# Side-chain recognition between a minibinder and EzrA

The target was the septation ring formation regulator EzrA from Mycoplasmatota, possibly a single domain of it: MYDDEVRAREQLKEIQEFLKQCKNKMRTYKLPVITDNYFVQLSEANEAIEEVKKELDKKPIVINVLNTRVDTARDLVLKLYNTTNEMVRMAQCAEIAIVYGNRYRGYDEVDAGLDDARGKFFAGDYKKSLDLAIRTISLVDEDITKKLFNNEGY

The starting design was a minibinder of 87 residues: QSSLFSKDFDAQFASQIVQELKKNGGIDSPDFKKLLELFEKIANGEKLSESEQRELYRLAKKFAMDSSVSPALKQFLYQFLFDYIPD

Predicted structure:
């Protein structure tokens, strides 16, 4: 009982620290749009953390329920962490591609395509922004993914 | 008493949200009126009770995911929830 409660409180602190890291990464990168998917995952993670706190306040604490709540909170915060990393990575790659592609804006089709890619970026569709930027630059630069990302899965 | 949110509420930010809520005046529901009322309290410098804070979180989340709210209001509610949820 006591050891299980102490362990759960330690696990909660670790989960909250992981959530803080997710939020700090979002703040540092300053993405223009919080996406619906990110918000849903953030909300689910926060609610799972609140359920752990509620269970810890119960008298008596039901250890099996507490452990389930901790496992759920950990899983949802890890999911949010993976989503945070992917979203930031796609935004970073999109910025790199758009900045590089500016050298080709003398071509009307590249100029228009990069404007479209930028529009997707500020609408929060970072994957589409990146995909569009790469396809647009590829019209005049066949090796773009090799040059910018060494073909490592933008 | 403990707060459900990580930060004291910013009255200026709440005032911006009140303005966006008023622009969405086509939403005719008691929940939307309550959300507006709660943000108006914050904008006026009032402190919310613990039950009012729980209601504010519930309503902000509900309308942030509601397809009838404008994109601008959605982003304000997302930013409110992001900035003021404990971390």
């Amino acid at each position: 009982m006591y050891d299980d409660e102490v362990r759960a409180r330690e696990q909660l602190k670790e989960i909250q620290e992981f959530l803080k890291q997710c939020k700090n990464k979002m703040r540092t990168y300053k993405l223009p749009v919080i996406t619906d998917n990110y918000f849903v995952q953030l909300s689910e993670a926060n609610e799972a953390i609140e359920e752990v706190k509620k269970e810890l306040d119960k008298k008596p604490i039901v250890i099996n329920v507490l452990n389930t709540r901790v496992d759920t909170a950990r899983d949802l915060v890890l999911k949010l962490y993976n989503t945070t990393n992917e979203m930031v990575r796609m935004a970073q790659c999109a910025e790199i591609a758009i900045v590089y592609g500016n050298r080709y804006r003398g071509y009307d089709e590249v100029d228009a395509g990069l404007d479209d890619a930028r529009g997707k970026f500020f609408a929060g569709d970072y994957k589409k922004s990146l995909d569009l930027a790469i396809r647009t630059i590829s019209l005049v630069d066949e090796d773009i993914t090799k040059k910018l990302f060494n073909n490592e899965g933008y | 008493q403990s707060s459900l949110f990580s930060k004291d509420f910013d009255a200026q930010f709440a005032s911006q949200i009140v303005q966006e809520l008023k622009k969405n005046g086509g939403i005719d529901s008691p929940d939307f009126k309550k959300l507006l009322e709660l943000f108006e309290k914050i904008a006026n410098g009032e402190k919310l009770s613990e039950s009012e804070q729980r209601e504010l979180y519930r309503l902000a989340k509900k309308f942030a995911m509601d397809s009838s709210v404008s994109p601008a209001l959605k982003q304000f509610l997302y930013q409110f929830l992001f900035d003021y949820i404990p971390d």

The site lay on helical stretches of EzrA and the loop between them. It offered nonpolar side chains (M26, I34, F39 and L42), a basic group (K20, K23 and R27) and the acids D36 and E47. The binder met it with helices 3 and 4 and its C-terminal loop.

All structures and binding effects described here, however plausible, were computed and not measured. Each step was made on the best design so far, called the parent sequence, and compared with it.

## Step 1: A64N

The edit A64N was predicted to be strongly deleterious. In binder helix 3, A64 had made no persistent target contact, yet with asparagine there the complex could not be modelled reliably. No lost contact explained this, though a larger, polar side chain may have been hard to accommodate so near the interface.

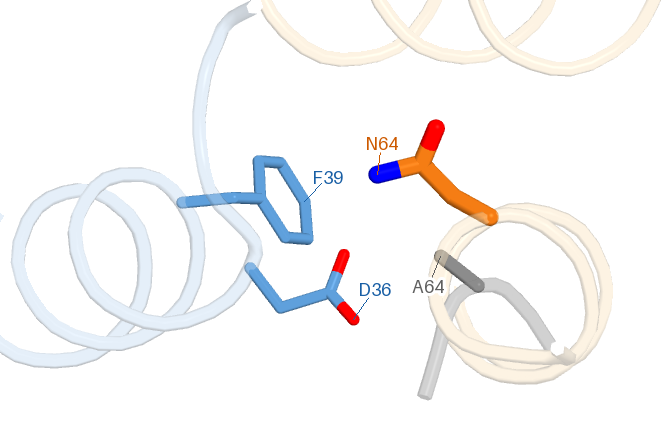
The A64N edit, with the old side chain in gray, the new one in orange and target residues D36 and F39 in blue. The close-ups each come from a single predicted structure, whose polar contacts are dashed; the text follows the consensus of the predictions, so the two can differ.

## Step 2: F82E

F82E gave a poorer predicted binder. From binder helix 4, F82 had rested against target residues K23, M26, R27, I34 and L42. Glutamate kept the backbone hydrogen bond to K23 and added a bond to target Y38, but retained only the packing against L42. A carboxylate was probably a poor partner for a surface of nonpolar side chains and the hydrocarbon stems of lysine and arginine.

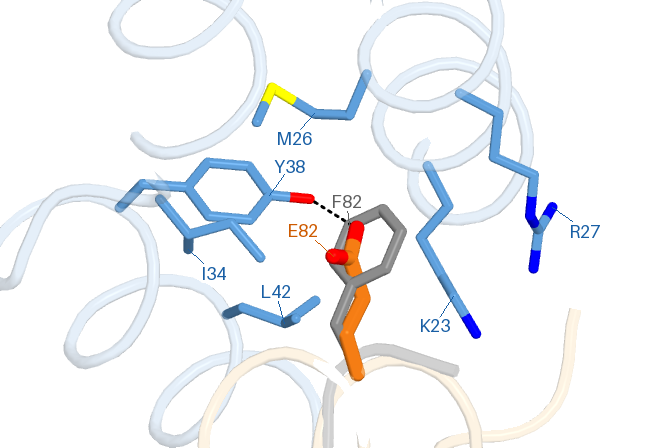
F82E among target residues K23, M26, R27, I34, Y38 and L42.

## Step 3: Y78F and F82Q

Together, Y78F and F82Q were predicted to be deleterious. In binder helix 4, F78 still lay against target I34, D36 and F39, but lacked the hydroxyl for bonding to D36. Q82 hydrogen-bonded to target Y38 and touched L42, giving up K23, M26, R27 and I34. New contacts from binder M65 to target D36 and binder D83 to target R27 did not compensate. Either edit could have caused the decline.

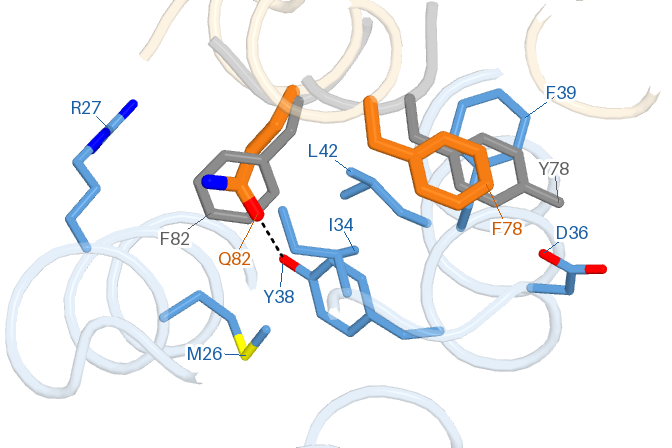
Y78F and F82Q with target residues including I34, D36, Y38, F39 and L42.

## Step 4: Y57G and K61R

The variant carrying Y57G and K61R was a poorer predicted binder. Both helix 3 residues had engaged target E47, Y57 by a hydrogen bond and K61 by a salt bridge, and K61 had also leaned on target F39. Neither replacement held a lasting contact, although arginine preserved the charge. Binder K74 also lost its salt bridge to target D36, and binder F82 its contact with target L42.

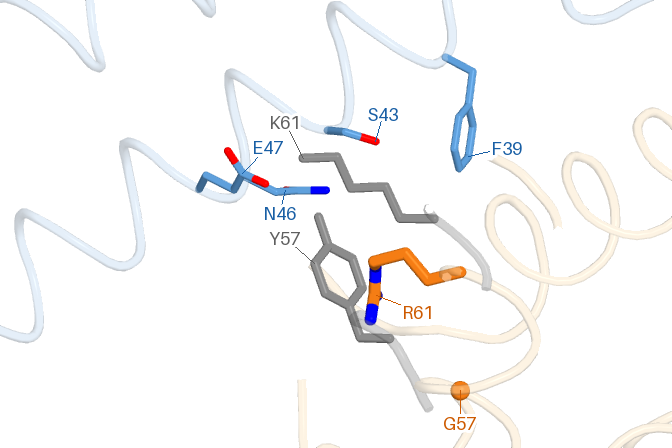
Y57G and K61R beside target residues F39, S43, N46 and E47.

## Step 5: F82I

The prediction for F82I was deleterious. Isoleucine reached target I34 and L42, but the binder shifted and the backbone hydrogen bond moved from target K23 to R27. Binder K74 lost its salt bridge and Y78 its packing with target D36, while binder I85 left target N46. Nonpolar character alone was apparently insufficient, and the reach and flat shape of the ring may have helped seat the binder.

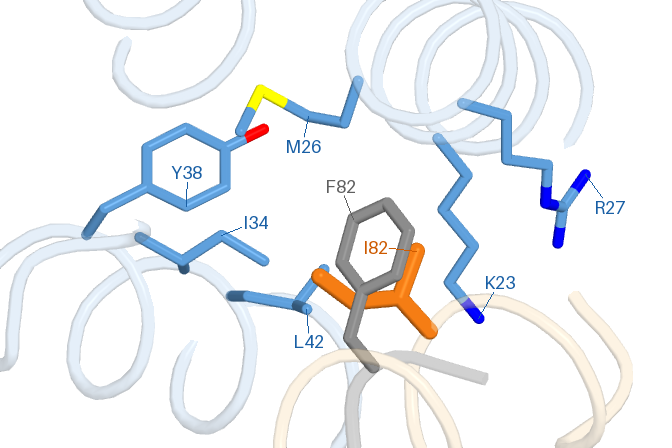
F82I with target residues K23, M26, R27, I34, Y38 and L42.

## Step 6: D87M

D87M, at the binder's C-terminus, produced a poorer predicted binder. Methionine lay along target K20 and K23 as aspartate had, but the salt bridges to target K23 and R27 disappeared. Since the packing survived, the negative side chain was the likely source of aspartate's advantage beside this basic patch.

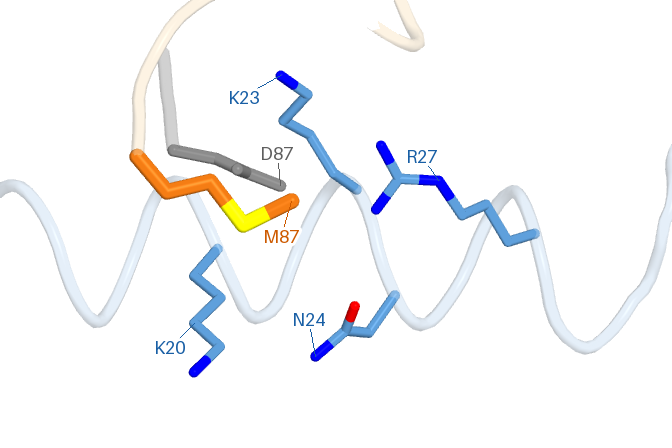
D87M near target residues K20, K23, N24 and R27.

## Step 7: F5Y

F5Y was predicted to be beneficial, and this variant replaced the starting design as the parent sequence. Position 5, in binder helix 1, had no sustained target contact with either side chain, and elsewhere binder F82 lost its packing against target I34. The contacts did not explain the gain; an effect on the binder's own fold was one possibility.

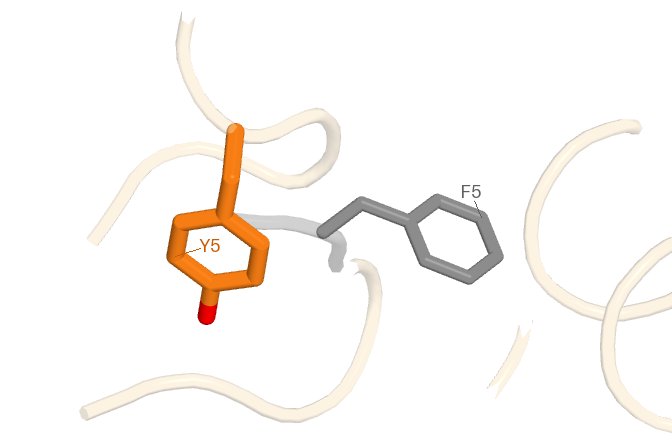
F5Y, with the old binder laid onto the new pose and no target residue near enough to draw.

## Step 8: Y78I

With Y78I, the design became a poorer predicted binder. Isoleucine stayed against target I34 and F39 but lost both the packing and the hydrogen bond with target D36. A hydrogen bond from binder K61 to target S43 also went. Tyrosine probably suited this mixed surface because its ring covered nonpolar neighbours while its hydroxyl reached the acid.

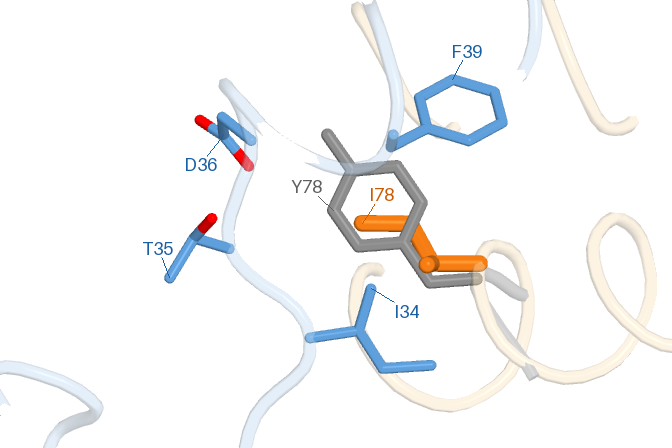
Y78I with target residues I34, T35, D36 and F39.

## Step 9: L4V and Y78I

Pairing L4V with Y78I was predicted to be deleterious. Neither leucine nor valine at position 4, in binder helix 1, engaged the target consistently. I78 again lacked the contacts with target D36, and binder K61 again lost target S43. The repeated pattern suggested that Y78I was enough to account for the result.

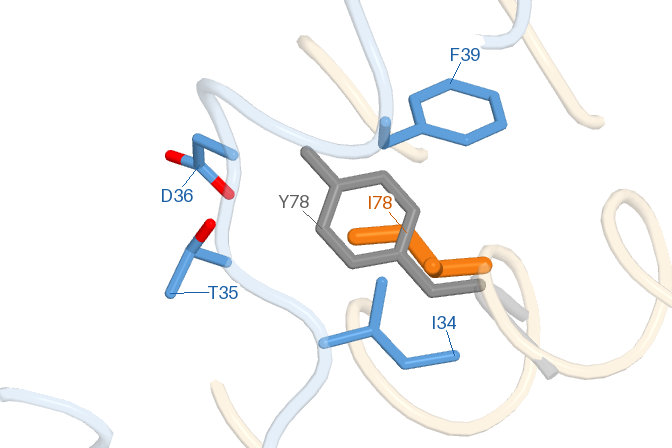
The Y78I edit of this pair beside target residues I34, T35, D36 and F39.

## Step 10: L4V and A60I

L4V with A60I yielded a better predicted binder, and both edits joined F5Y in the parent sequence. Neither position held the target directly, before or after. However, Y57, about a turn from I60 along binder helix 3, gained hydrogen bonds to target N46 and E47 and packed against E47. Binder K61 gave up its packing with target F39 and its bond to S43. Altered packing within the binder may have repositioned helix 3, but neither edit could be credited alone.

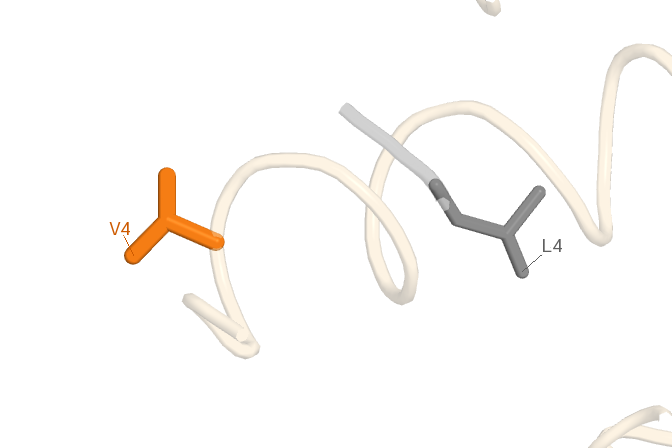
L4V, with the old binder overlaid on the new pose and no target residue within drawing range.

## Step 11: Y57L and Y78I

The combination of Y57L and Y78I was predicted to be strongly deleterious. In the parent sequence, Y57 had hydrogen-bonded to target N46, E47 and the backbone of S43, and Y78 to target D36. The variant had no dependable placement on the target. Aliphatic side chains cannot form such bonds, so anchors on both helices were plausibly weakened at once.

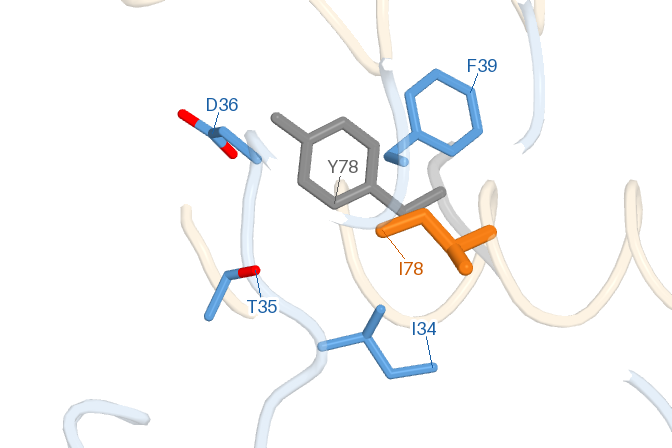
The Y78I edit of this step with target residues I34, T35, D36 and F39.

## Step 12: M65Y and F82Q

A much poorer predicted binder resulted from M65Y and F82Q. In binder helix 3, Y65 touched target F39 and V40 just as methionine had. Q82 kept most of the phenylalanine's partners, losing target R27 and adding a hydrogen bond to target Y38. These modest changes did not explain so large a decline. Burial of a polar amide at 82 or extra bulk at 65 may have contributed.

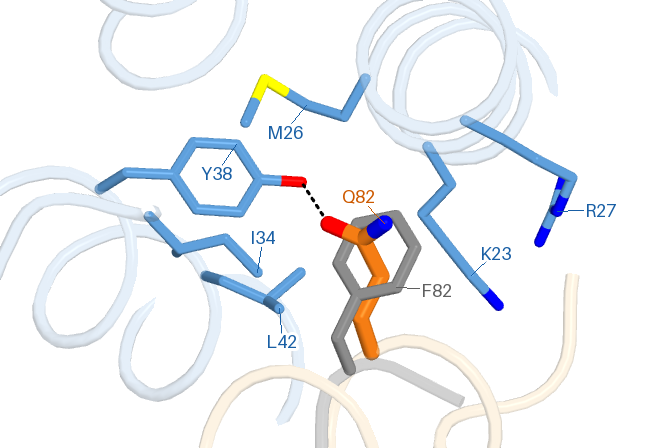
F82Q among target residues K23, M26, R27, I34, Y38 and L42.

## Step 13: L35A and Y78I

L35A and Y78I were jointly predicted to be highly deleterious. L35, in binder helix 2, had no regular target contact, whereas Y78 had engaged target I34, D36 and F39. No reliable bound arrangement emerged. Shortening the leucine may have loosened the binder's fold, compounding the cost already seen for Y78I.

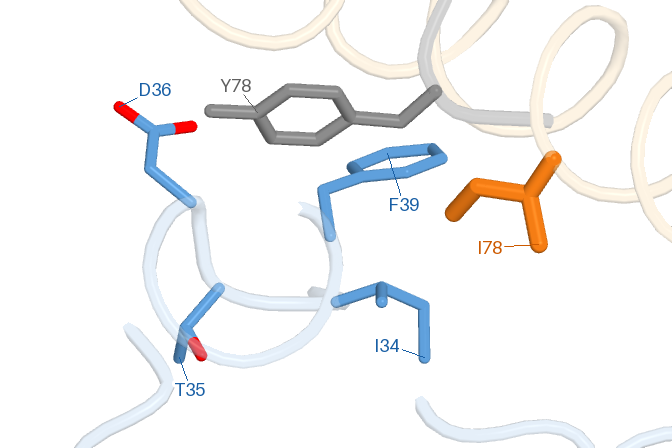
Y78I shown against target residues I34, T35, D36 and F39.

## Step 14: F82I and D87L

F82I with D87L made a far poorer predicted binder. I82 touched only target M26 and I34. L87 abandoned target K20, K23 and R27, and its backbone bonded to target K53 instead. Binder Y57 lost its hold on target E47, although binder Q79 gained contact with I34. The result agreed with the separate costs of removing the ring and the acid in steps 5 and 6.

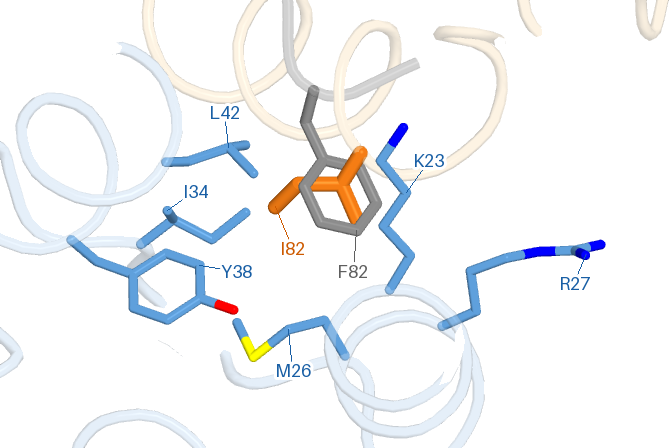
F82I beside target residues K23, M26, R27, I34, Y38 and L42.

## Step 15: K61G and F82W

K61G and F82W together were predicted to be strongly deleterious. Binder K61 had formed a salt bridge with target E47, and F82 had covered the patch around target M26 and L42. The variant could not be placed with confidence. Glycine removed the charge and may have destabilized helix 3, while tryptophan may have been too large, but their effects could not be separated.

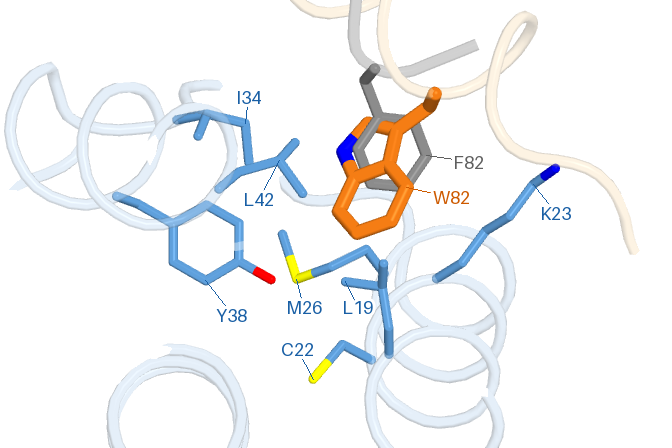
F82W with target residues L19, C22, K23, M26, I34, Y38 and L42.

## The resulting design: L4V, F5Y and A60I

The best design came from step 10 and was a far better predicted binder than the start, with a confidently modelled interface. It carried L4V, F5Y and A60I: QSSVYSKDFDAQFASQIVQELKKNGGIDSPDFKKLLELFEKIANGEKLSESEQRELYRLIKKFAMDSSVSPALKQFLYQFLFDYIPD

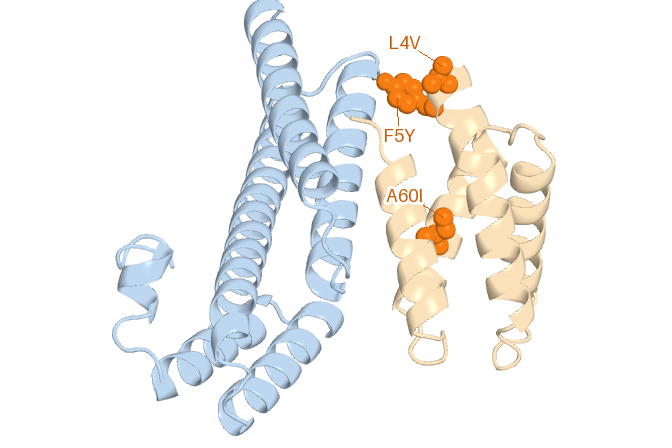
The final complex, with the target in pale blue, the binder in pale orange and the side chains that differ from the start as orange spheres.

## What the predictions favored against EzrA

On binder helix 4, the predictions favored phenylalanine at 82, against target K23, M26, R27, Y38 and L42, and tyrosine at 78, spanning target I34 and F39 while bonding to D36. Around these rings they favored complementary polar groups: an acid at binder position 87 for the basic patch, and Y57 and K61 facing target E47, although the latter two were never edited alone. In the final model, binder A64, M65 and L81 added nonpolar cover for target F39, and binder K74 paired with target D36.

The predictions disfavored charged or branched aliphatic replacements at 82, isoleucine at 78, asparagine at 64 and loss of the acid at 87. Glutamine and tryptophan at 82 also fared poorly, though only in paired edits. The predicted gains came from keeping the contacting side chains and adjusting binder positions that had no lasting contact with the target.